Engineer: The site on this Clostridium methyltransferase sets greasy helical side chains beside strand backbone and charged residues, so a minibinder has to cover hydrocarbon without leaving polar groups unpaired.

The target sequence is MNNREFFNSLAYKWDEMCHHDDKKIRKILQLSDIEKGSKILDIGTGTGILISYLLEKSPSKLVAVDISENMIEVAREKYKKENVEFVVSDIMNFNEGRYDYSATRCNVKSVA

The starting binder is MNLLIELVFARDEDGNDVEADVLARPNDDGTATVRVFADSERALRSRRMRREIDAALRVVERYARRRGLRIRVRYEVI

Backbone model:
């Protein structure tokens, strides 16, 4: 198993550890009323857990931010065919814009 | 336009996976309504989940304050 396969394996294991219910995620995004053509900023994107769901909203722009270079590397590979801008940055200092904001929080200690 | 949508995942004290979702939307009156959607009453009773929800609410409040908005929080089970 090469290093790329190893990191991909970690990404999927990480997503399993944070349990994701597709139906619930779609429901909360439905309640958000994010419109087609919105500019979306995904804060703390990690390995891009929300990105596939956000792309279903047909955004005009999707920017995904995480402070972890390693997480961004995994997310960028996962969504390399998609029109997503990935930024490694401190999300608390990220410049405000006119975006619909999203974020993901997963506490590994709580999962373990 | 949303202020923040945040998914909060945790494992409760009994080892069950629990989720709460935070949806913050600005109002026209200088406030923002923050709805916390828990997937069960069990999730709301979990000390571990409550800690993570409180951390998420602190992030929401920071973004709201940067926009000059005060938050009002409501909890719901869905």
């Amino acid at each position: 198993m090469n290093n790329r396969e190893f990191f991909n394996s970690l990404a999927y294991k990480w997503d399993e550890m944070c349990h994701h219910d597709d139906k619930k995620i779609r429901k909360i995004l439905q309640l958000s009323d994010i419109e087609k053509g919105s500019k979306i900023l995904d804060i703390g994107t990690g390995t891009g857990i929300l990105i596939s769901y956000l792309l279903e909203k047909s955004p005009s722009k999707l920017v995904a931010v995480d402070i972890s270079e390693n997480m961004i590397e995994v997310a960028r590979e996962k969504y390399k065919k998609e029109n997503v801008e990935f930024v490694v940055s401190d999300i608390m200092n990220f410049n405000e814009g006119r975006y619909d904001y999203s974020a993901t929080r997963c506490n590994v200690k709580s999962v373990a | 336009m949303n202020l923040l949508i945040e998914l909060v995942f945790a494992r409760d004290e009994d080892g069950n996976d629990v989720e709460a979702d935070v949806l913050a939307r600005p109002n026209d009156d200088g406030t923002a309504t923050v709805r916390v959607f828990a997937d069960s009453e069990r999730a709301l009773r979990s000390r571990r989940m409550r800690r993570e929800i409180d951390a998420a609410l602190r992030v929401v409040e920071r973004y709201a304050r940067r926009r000059g908005l005060r938050i009002r929080v409501r909890y719901e089970v869905i």

Analyst: Every structure and binding effect discussed here is predicted by computation, not measured. At the start, the binder's first strand lies against target Ile25, Leu50 and Ser102, while its next two strands cover the helix bearing Ile28 and Leu31.

Engineer: What happens with leucine in place of Asp17 and glutamate in place of Ala56?

Analyst: That variant underperforms the start in silico. On the second strand, Leu17 rests against target His19 and Val111, and helical Glu56 pairs with target Arg105. But binder Ile5 and Leu23 lose their packing on target Ser32 and Ile28, which may outweigh the gains.

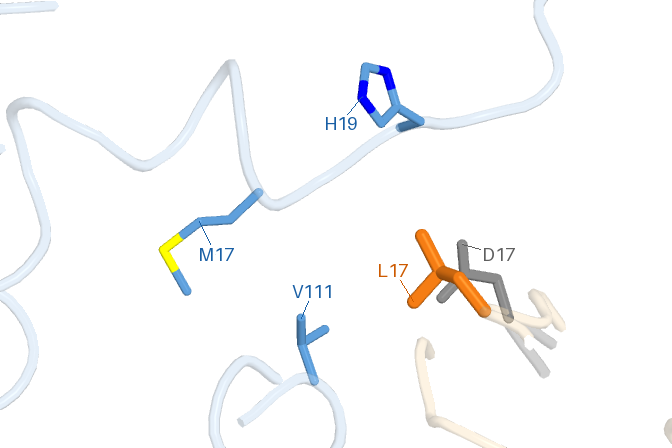
Leucine in place of Asp17 near target His19 and Val111, with the old side chain gray, the new one orange and target residues blue. Only one of the repeated predictions is pictured each time, with dashes for its possible hydrogen bonds; some don't hold up in repeat predictions, and the text doesn't count them.

Engineer: And valine in place of Leu3, with phenylalanine in place of Leu7?

Analyst: This pair outperforms the start by a wide margin in silico and becomes the best design so far. The pose shifts. Val3 packs against target Tyr101, which leucine only grazed, and forms backbone hydrogen bonds with Asp100 and Ser102. Phe7 keeps leucine's contacts with target Ile25 and Leu50, adds Ile28 and Leu29, and pairs its backbone with Thr104 and Cys106. A strand-favoring valine and a larger hydrophobic ring plausibly seat the first strand together.

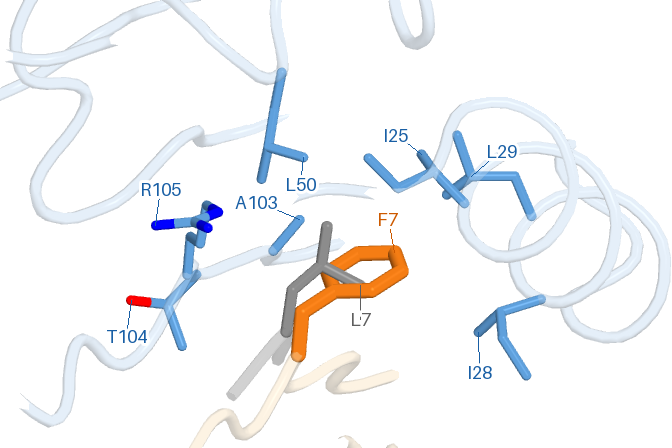
Phenylalanine in place of Leu7, among target Ile25, Ile28, Leu29 and Leu50.

Engineer: What about alanine in place of Asn2 and asparagine in place of Arg25?

Analyst: In silico, it badly underperforms the best design so far. Ala2, in the opening loop, touches target Asp100 but gives up hydrogen bonds to the Glu96 and Tyr99 backbone. Asn25, on the second strand, loses arginine's hydrogen bond to target Ser32 and salt bridge with Asp33. The pose moves, and binder Val3 comes unpaired.

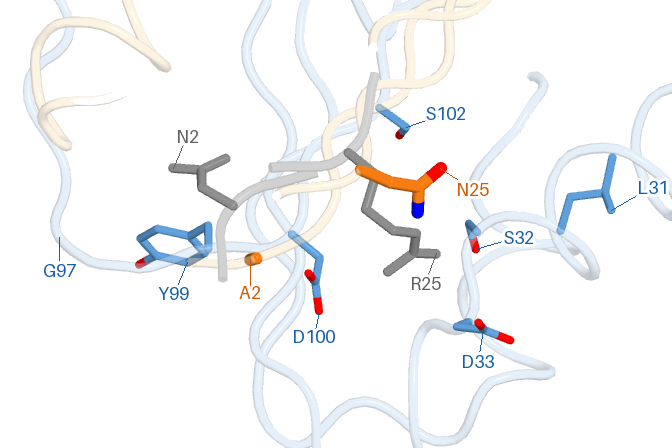
Alanine in place of Asn2 and asparagine in place of Arg25, with target Ser32, Asp33, Tyr99 and Asp100.

Engineer: Suppose we put asparagine in place of Met1 and isoleucine in place of Phe9?

Analyst: The variant underperforms heavily in silico. Asn1 gains hydrogen bonds to target Asp33 and Asp100, where methionine did little, but Ile9 gives up the ring's packing on target His19, His20 and Arg105. The first strand takes different backbone partners, suggesting that it slips out of register.

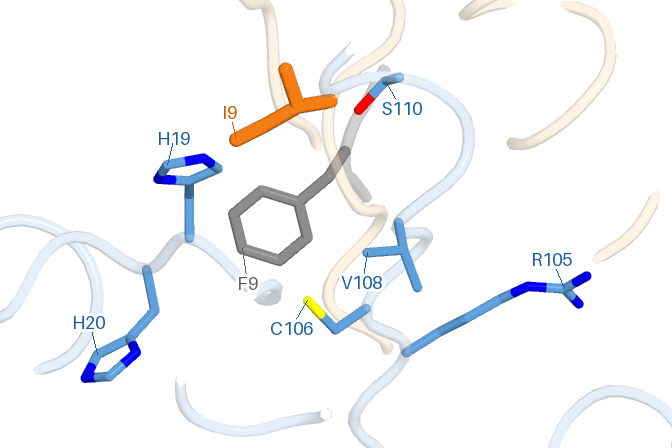
Isoleucine in place of Phe9, near target His19, His20 and Arg105.

Engineer: How does alanine in place of Val3 fare, with serine in place of Asp17?

Analyst: It underperforms in silico, and by a lot. Ala3 keeps valine's partners, while Ser17 loses touch with target His19. As the pose shifts, binder Asp21 loses its salt bridge with target Lys24. These changes hardly explain so large a drop, though alanine's weaker preference for strands may contribute.

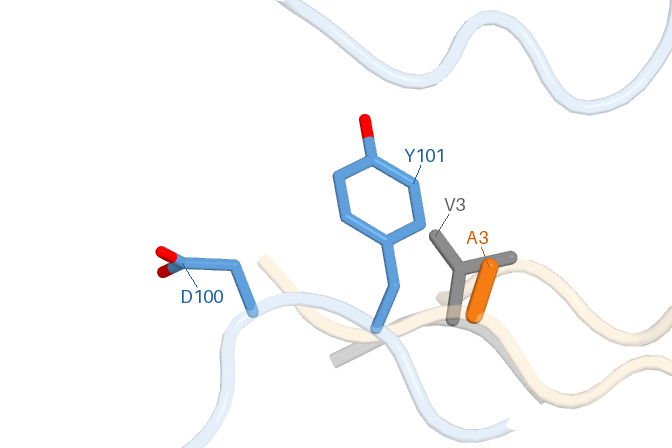
Alanine in place of Val3, beside target Asp100 and Tyr101.

Engineer: Take tryptophan in place of Leu4 and arginine in place of Glu19.

Analyst: Together they underperform sharply in silico. Leu4 packed on target Ser102, whereas the bulky tryptophan finds no lasting partner. Arg19, on the second strand, trades target Lys24 for His20 and Ile25. The binder shifts, and its Val3 loses its backbone pairing.

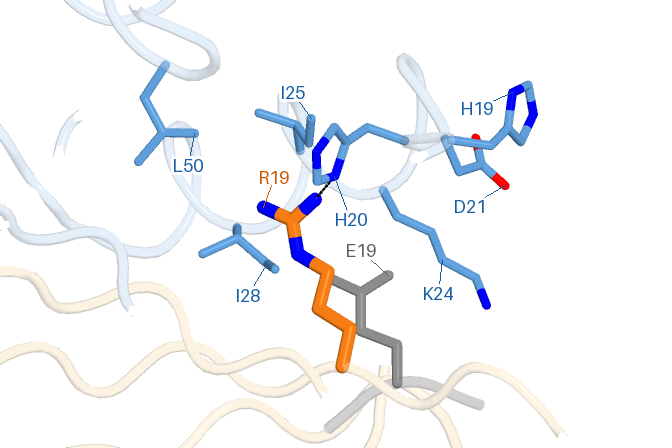
Arginine in place of Glu19, near target His20, Lys24 and Ile25.

Engineer: What comes of tyrosine in place of Phe9 and isoleucine in place of Phe37?

Analyst: This variant underperforms in silico. Tyr9 keeps target His19 and exchanges His20 and Arg105 for Asn107 and Lys109. On the third strand, Ile37 scarcely reaches target Ile28 and Leu31, which phenylalanine covered. Uncovering that greasy patch is a plausible cost.

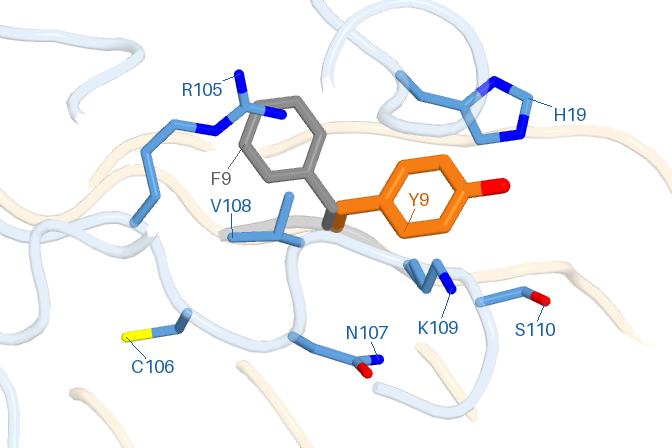
Tyrosine in place of Phe9, near target His19, Asn107 and Lys109.

Engineer: And tyrosine in place of Phe9 with phenylalanine in place of Tyr75?

Analyst: In silico this greatly outperforms the best design so far and takes over, carrying Val3 and Phe7 along. Tyr9 leaves the target's histidines, hydrogen-bonds to Arg105 and packs on Arg105, Val108 and Val111, while its backbone bonds to Cys106 and Asn107. A ring with a polar tip seems suited to this mixed surface. Position 75, on the fourth strand, has no steady target contact either way, but it could act through the fold, so tyrosine cannot take sole credit.

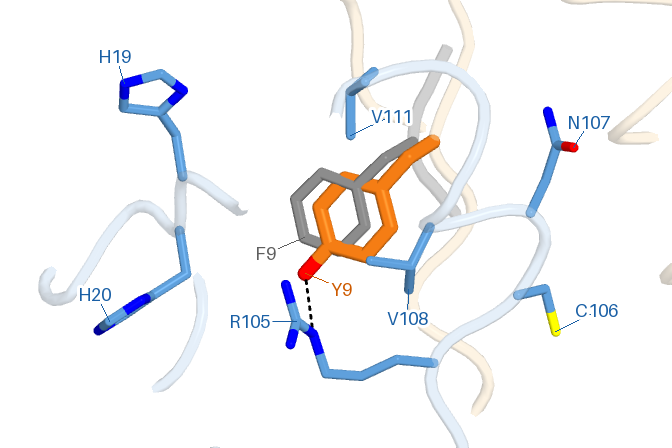
Tyrosine in place of Phe9, with target Arg105, Cys106, Asn107, Val108 and Val111.

Engineer: What if we restore leucine in place of Phe7 and phenylalanine in place of Tyr9?

Analyst: The reversal strongly underperforms the best design so far in silico. Leu7 holds only target Ile25 and Leu50, and Phe9 returns to His19 and His20. Both lose their backbone bonds as the pose shifts, suggesting that these side chains help hold the strand pairing.

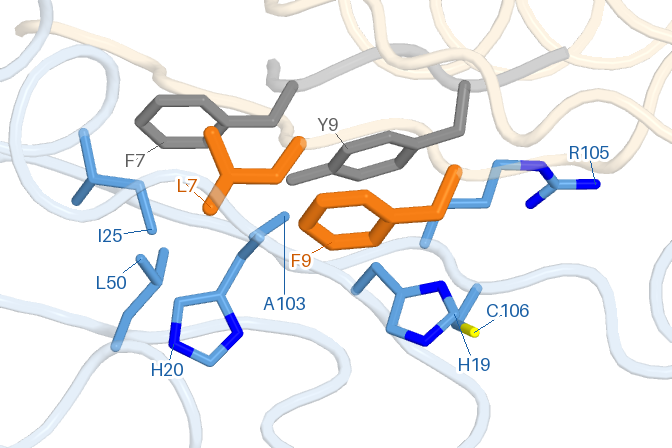
Leucine in place of Phe7 and phenylalanine in place of Tyr9, near target His19, His20, Ile25 and Leu50.

Engineer: How about arginine in place of Tyr9 and phenylalanine in place of Leu23?

Analyst: It underperforms severely in silico, and its placement is too uncertain to assign contacts. Arginine might be repelled by target Arg105, or phenylalanine might crowd Leu31 and Ser32, where leucine sat. Both are conjecture.

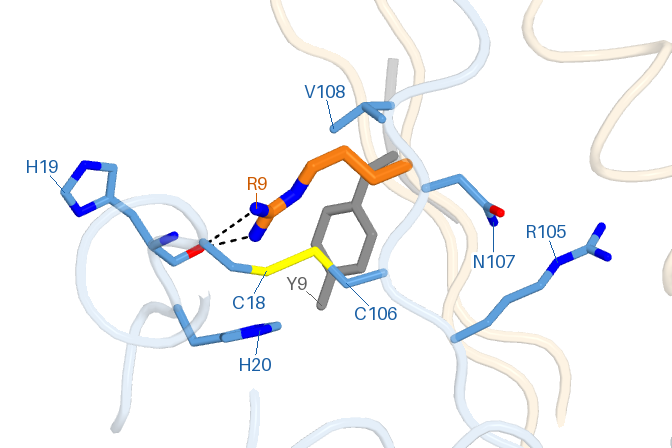
Arginine in place of Tyr9 in an uncertain pose, with target His19, His20 and Arg105.

Engineer: Consider leucine in place of Phe7 with glutamate in place of Arg67.

Analyst: Here the variant underperforms by a large margin in silico. Leu7 keeps the backbone pairing but no longer reaches target Leu29. Glu67, on the second helix, forfeits arginine's salt bridge with target Glu96, and binder Tyr9 loses target Arg105. Poorer filling and the charge reversal could each matter.

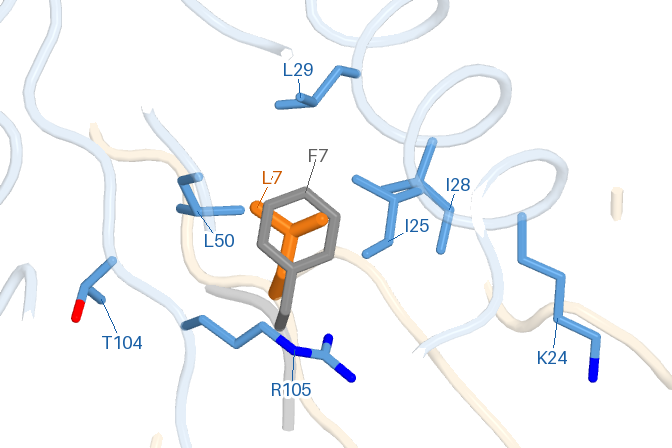
Leucine in place of Phe7, among target Ile25, Ile28, Leu29 and Leu50.

Engineer: What do tyrosine in place of Leu4 and leucine in place of Phe37 do?

Analyst: They underperform in silico. Tyr4 exchanges target Phe94 and Ser102 for Ala103 as the pose shifts. Leu37, like isoleucine earlier, only brushes target Ile28 and Leu31, hinting that this patch needs the ring's reach.

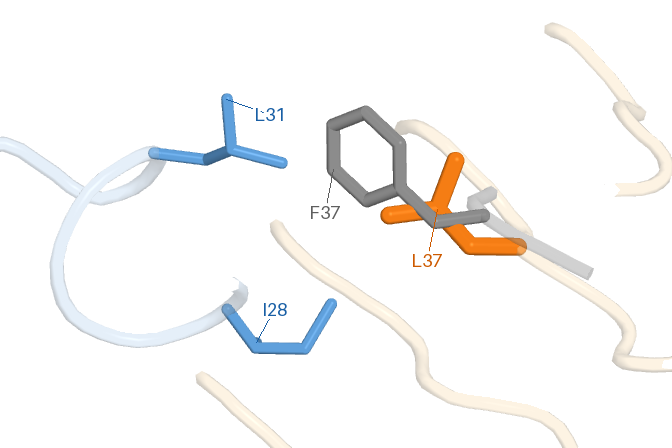
Leucine in place of Phe37, facing target Ile28 and Leu31.

Engineer: And proline in place of Asn2, with isoleucine in place of Leu23?

Analyst: This variant outperforms the best design so far in silico, and both edits carry forward. Pro2 leaves target Glu96 to lie against Asp100, Tyr101 and Ser102. Ile23 adds target Ile28 to leucine's contacts with Leu31 and Ser32, and binder Ile5 gains target Leu29 and Ile34. A stiffer loop and a branched strand residue may together tighten the packing.

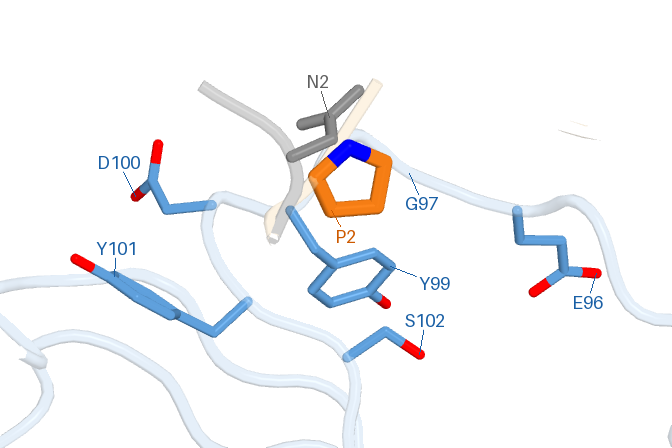
Proline in place of Asn2, with target Glu96, Asp100, Tyr101 and Ser102.

Engineer: What about valine in place of Arg11 and arginine in place of Glu19?

Analyst: Against the updated best, it underperforms in silico. Val11, on the first strand, cannot make arginine's hydrogen bond to the target Ser110 backbone. Arg19 forms a salt bridge with target Asp21, where glutamate merely grazed Lys24, but binder Tyr9 loses target Arg105. The new charge pair apparently fails to compensate.

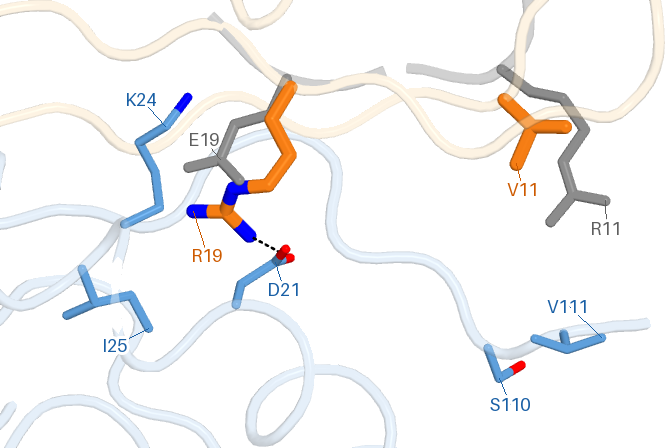
Arginine in place of Glu19 and valine in place of Arg11, near target Asp21, Lys24 and Ser110.

Engineer: How do tryptophan in place of Pro2 and histidine in place of Ile5 fare?

Analyst: They drastically underperform in silico. The binder docks differently, with Trp2 around target Lys39 and Ile40 and His5 pairing with Leu41 and Ile43. Ile5 had packed against target Leu29, Ile34 and Ala103 while pairing with Ser102 and Thr104. Polar histidine probably suits that greasy spot poorly, though tryptophan's bulk could also drive the move.

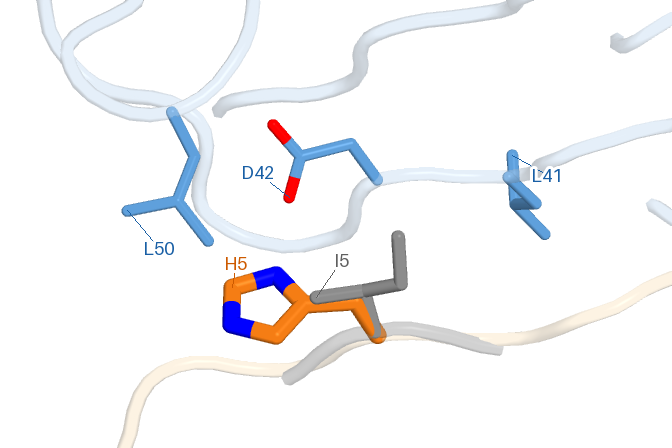
Histidine in place of Ile5, with the old binder laid onto the new pose, near target Leu41, Asp42 and Leu50.

Engineer: And glutamate in place of Arg11, with asparagine in place of Asp39?

Analyst: In silico, the pair underperforms. Glu11 cannot donate arginine's hydrogen bond to target Ser110, and binder Tyr9 and Asp17 lose target Val111, suggesting that this end loosens. Loop position 39 stays at the fringe of target Lys24 either way.

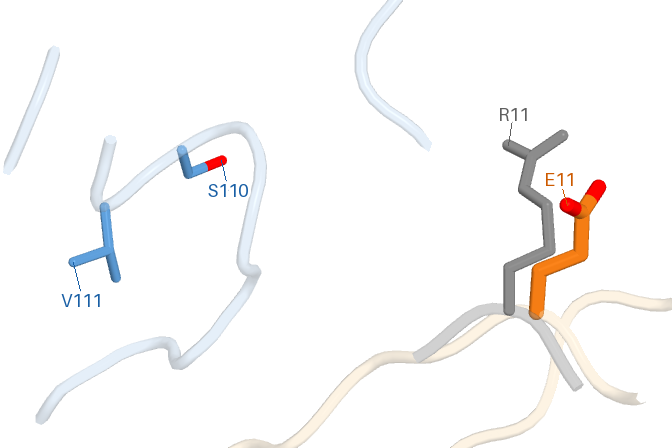
Glutamate in place of Arg11, near target Ser110 and Val111.

Engineer: Which design is best overall?

Analyst: The one carrying Pro2, Val3, Phe7, Tyr9, Ile23 and Phe75. It far outperforms the start in silico, with a confidently predicted interface.

Its sequence is MPVLIEFVYARDEDGNDVEADVIARPNDDGTATVRVFADSERALRSRRMRREIDAALRVVERYARRRGLRIRVRFEVI

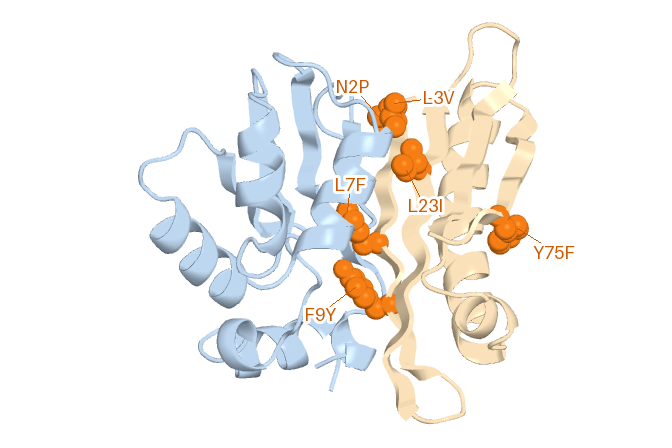
The final complex, with the target pale blue, the binder pale orange and side chains that differ from the start as orange spheres.

Engineer: So what does this target want from a binder?

Analyst: The predictions favor a first strand paired along target Asp100 to Cys106 through binder positions 3, 5, 7 and 9. They favor proline at 2, branched hydrophobic residues at 3 and 5, phenylalanine at 7 against target Ile25, Ile28, Leu29 and Leu50, and tyrosine at 9 beside target Arg105. Binder Ile23 and Phe37 cover target Ile28 and Leu31, while binder Arg11 and Arg25 donate hydrogen bonds to target backbone at the edges.

Because the edits come in pairs, each preference is an inference. The predictions discourage smaller side chains at 3, 7 and 37, aromatics at 4, histidine at 5, a nonaromatic residue at 9, removal of those edge arginines, and new contacts that come at the expense of the strand pairing.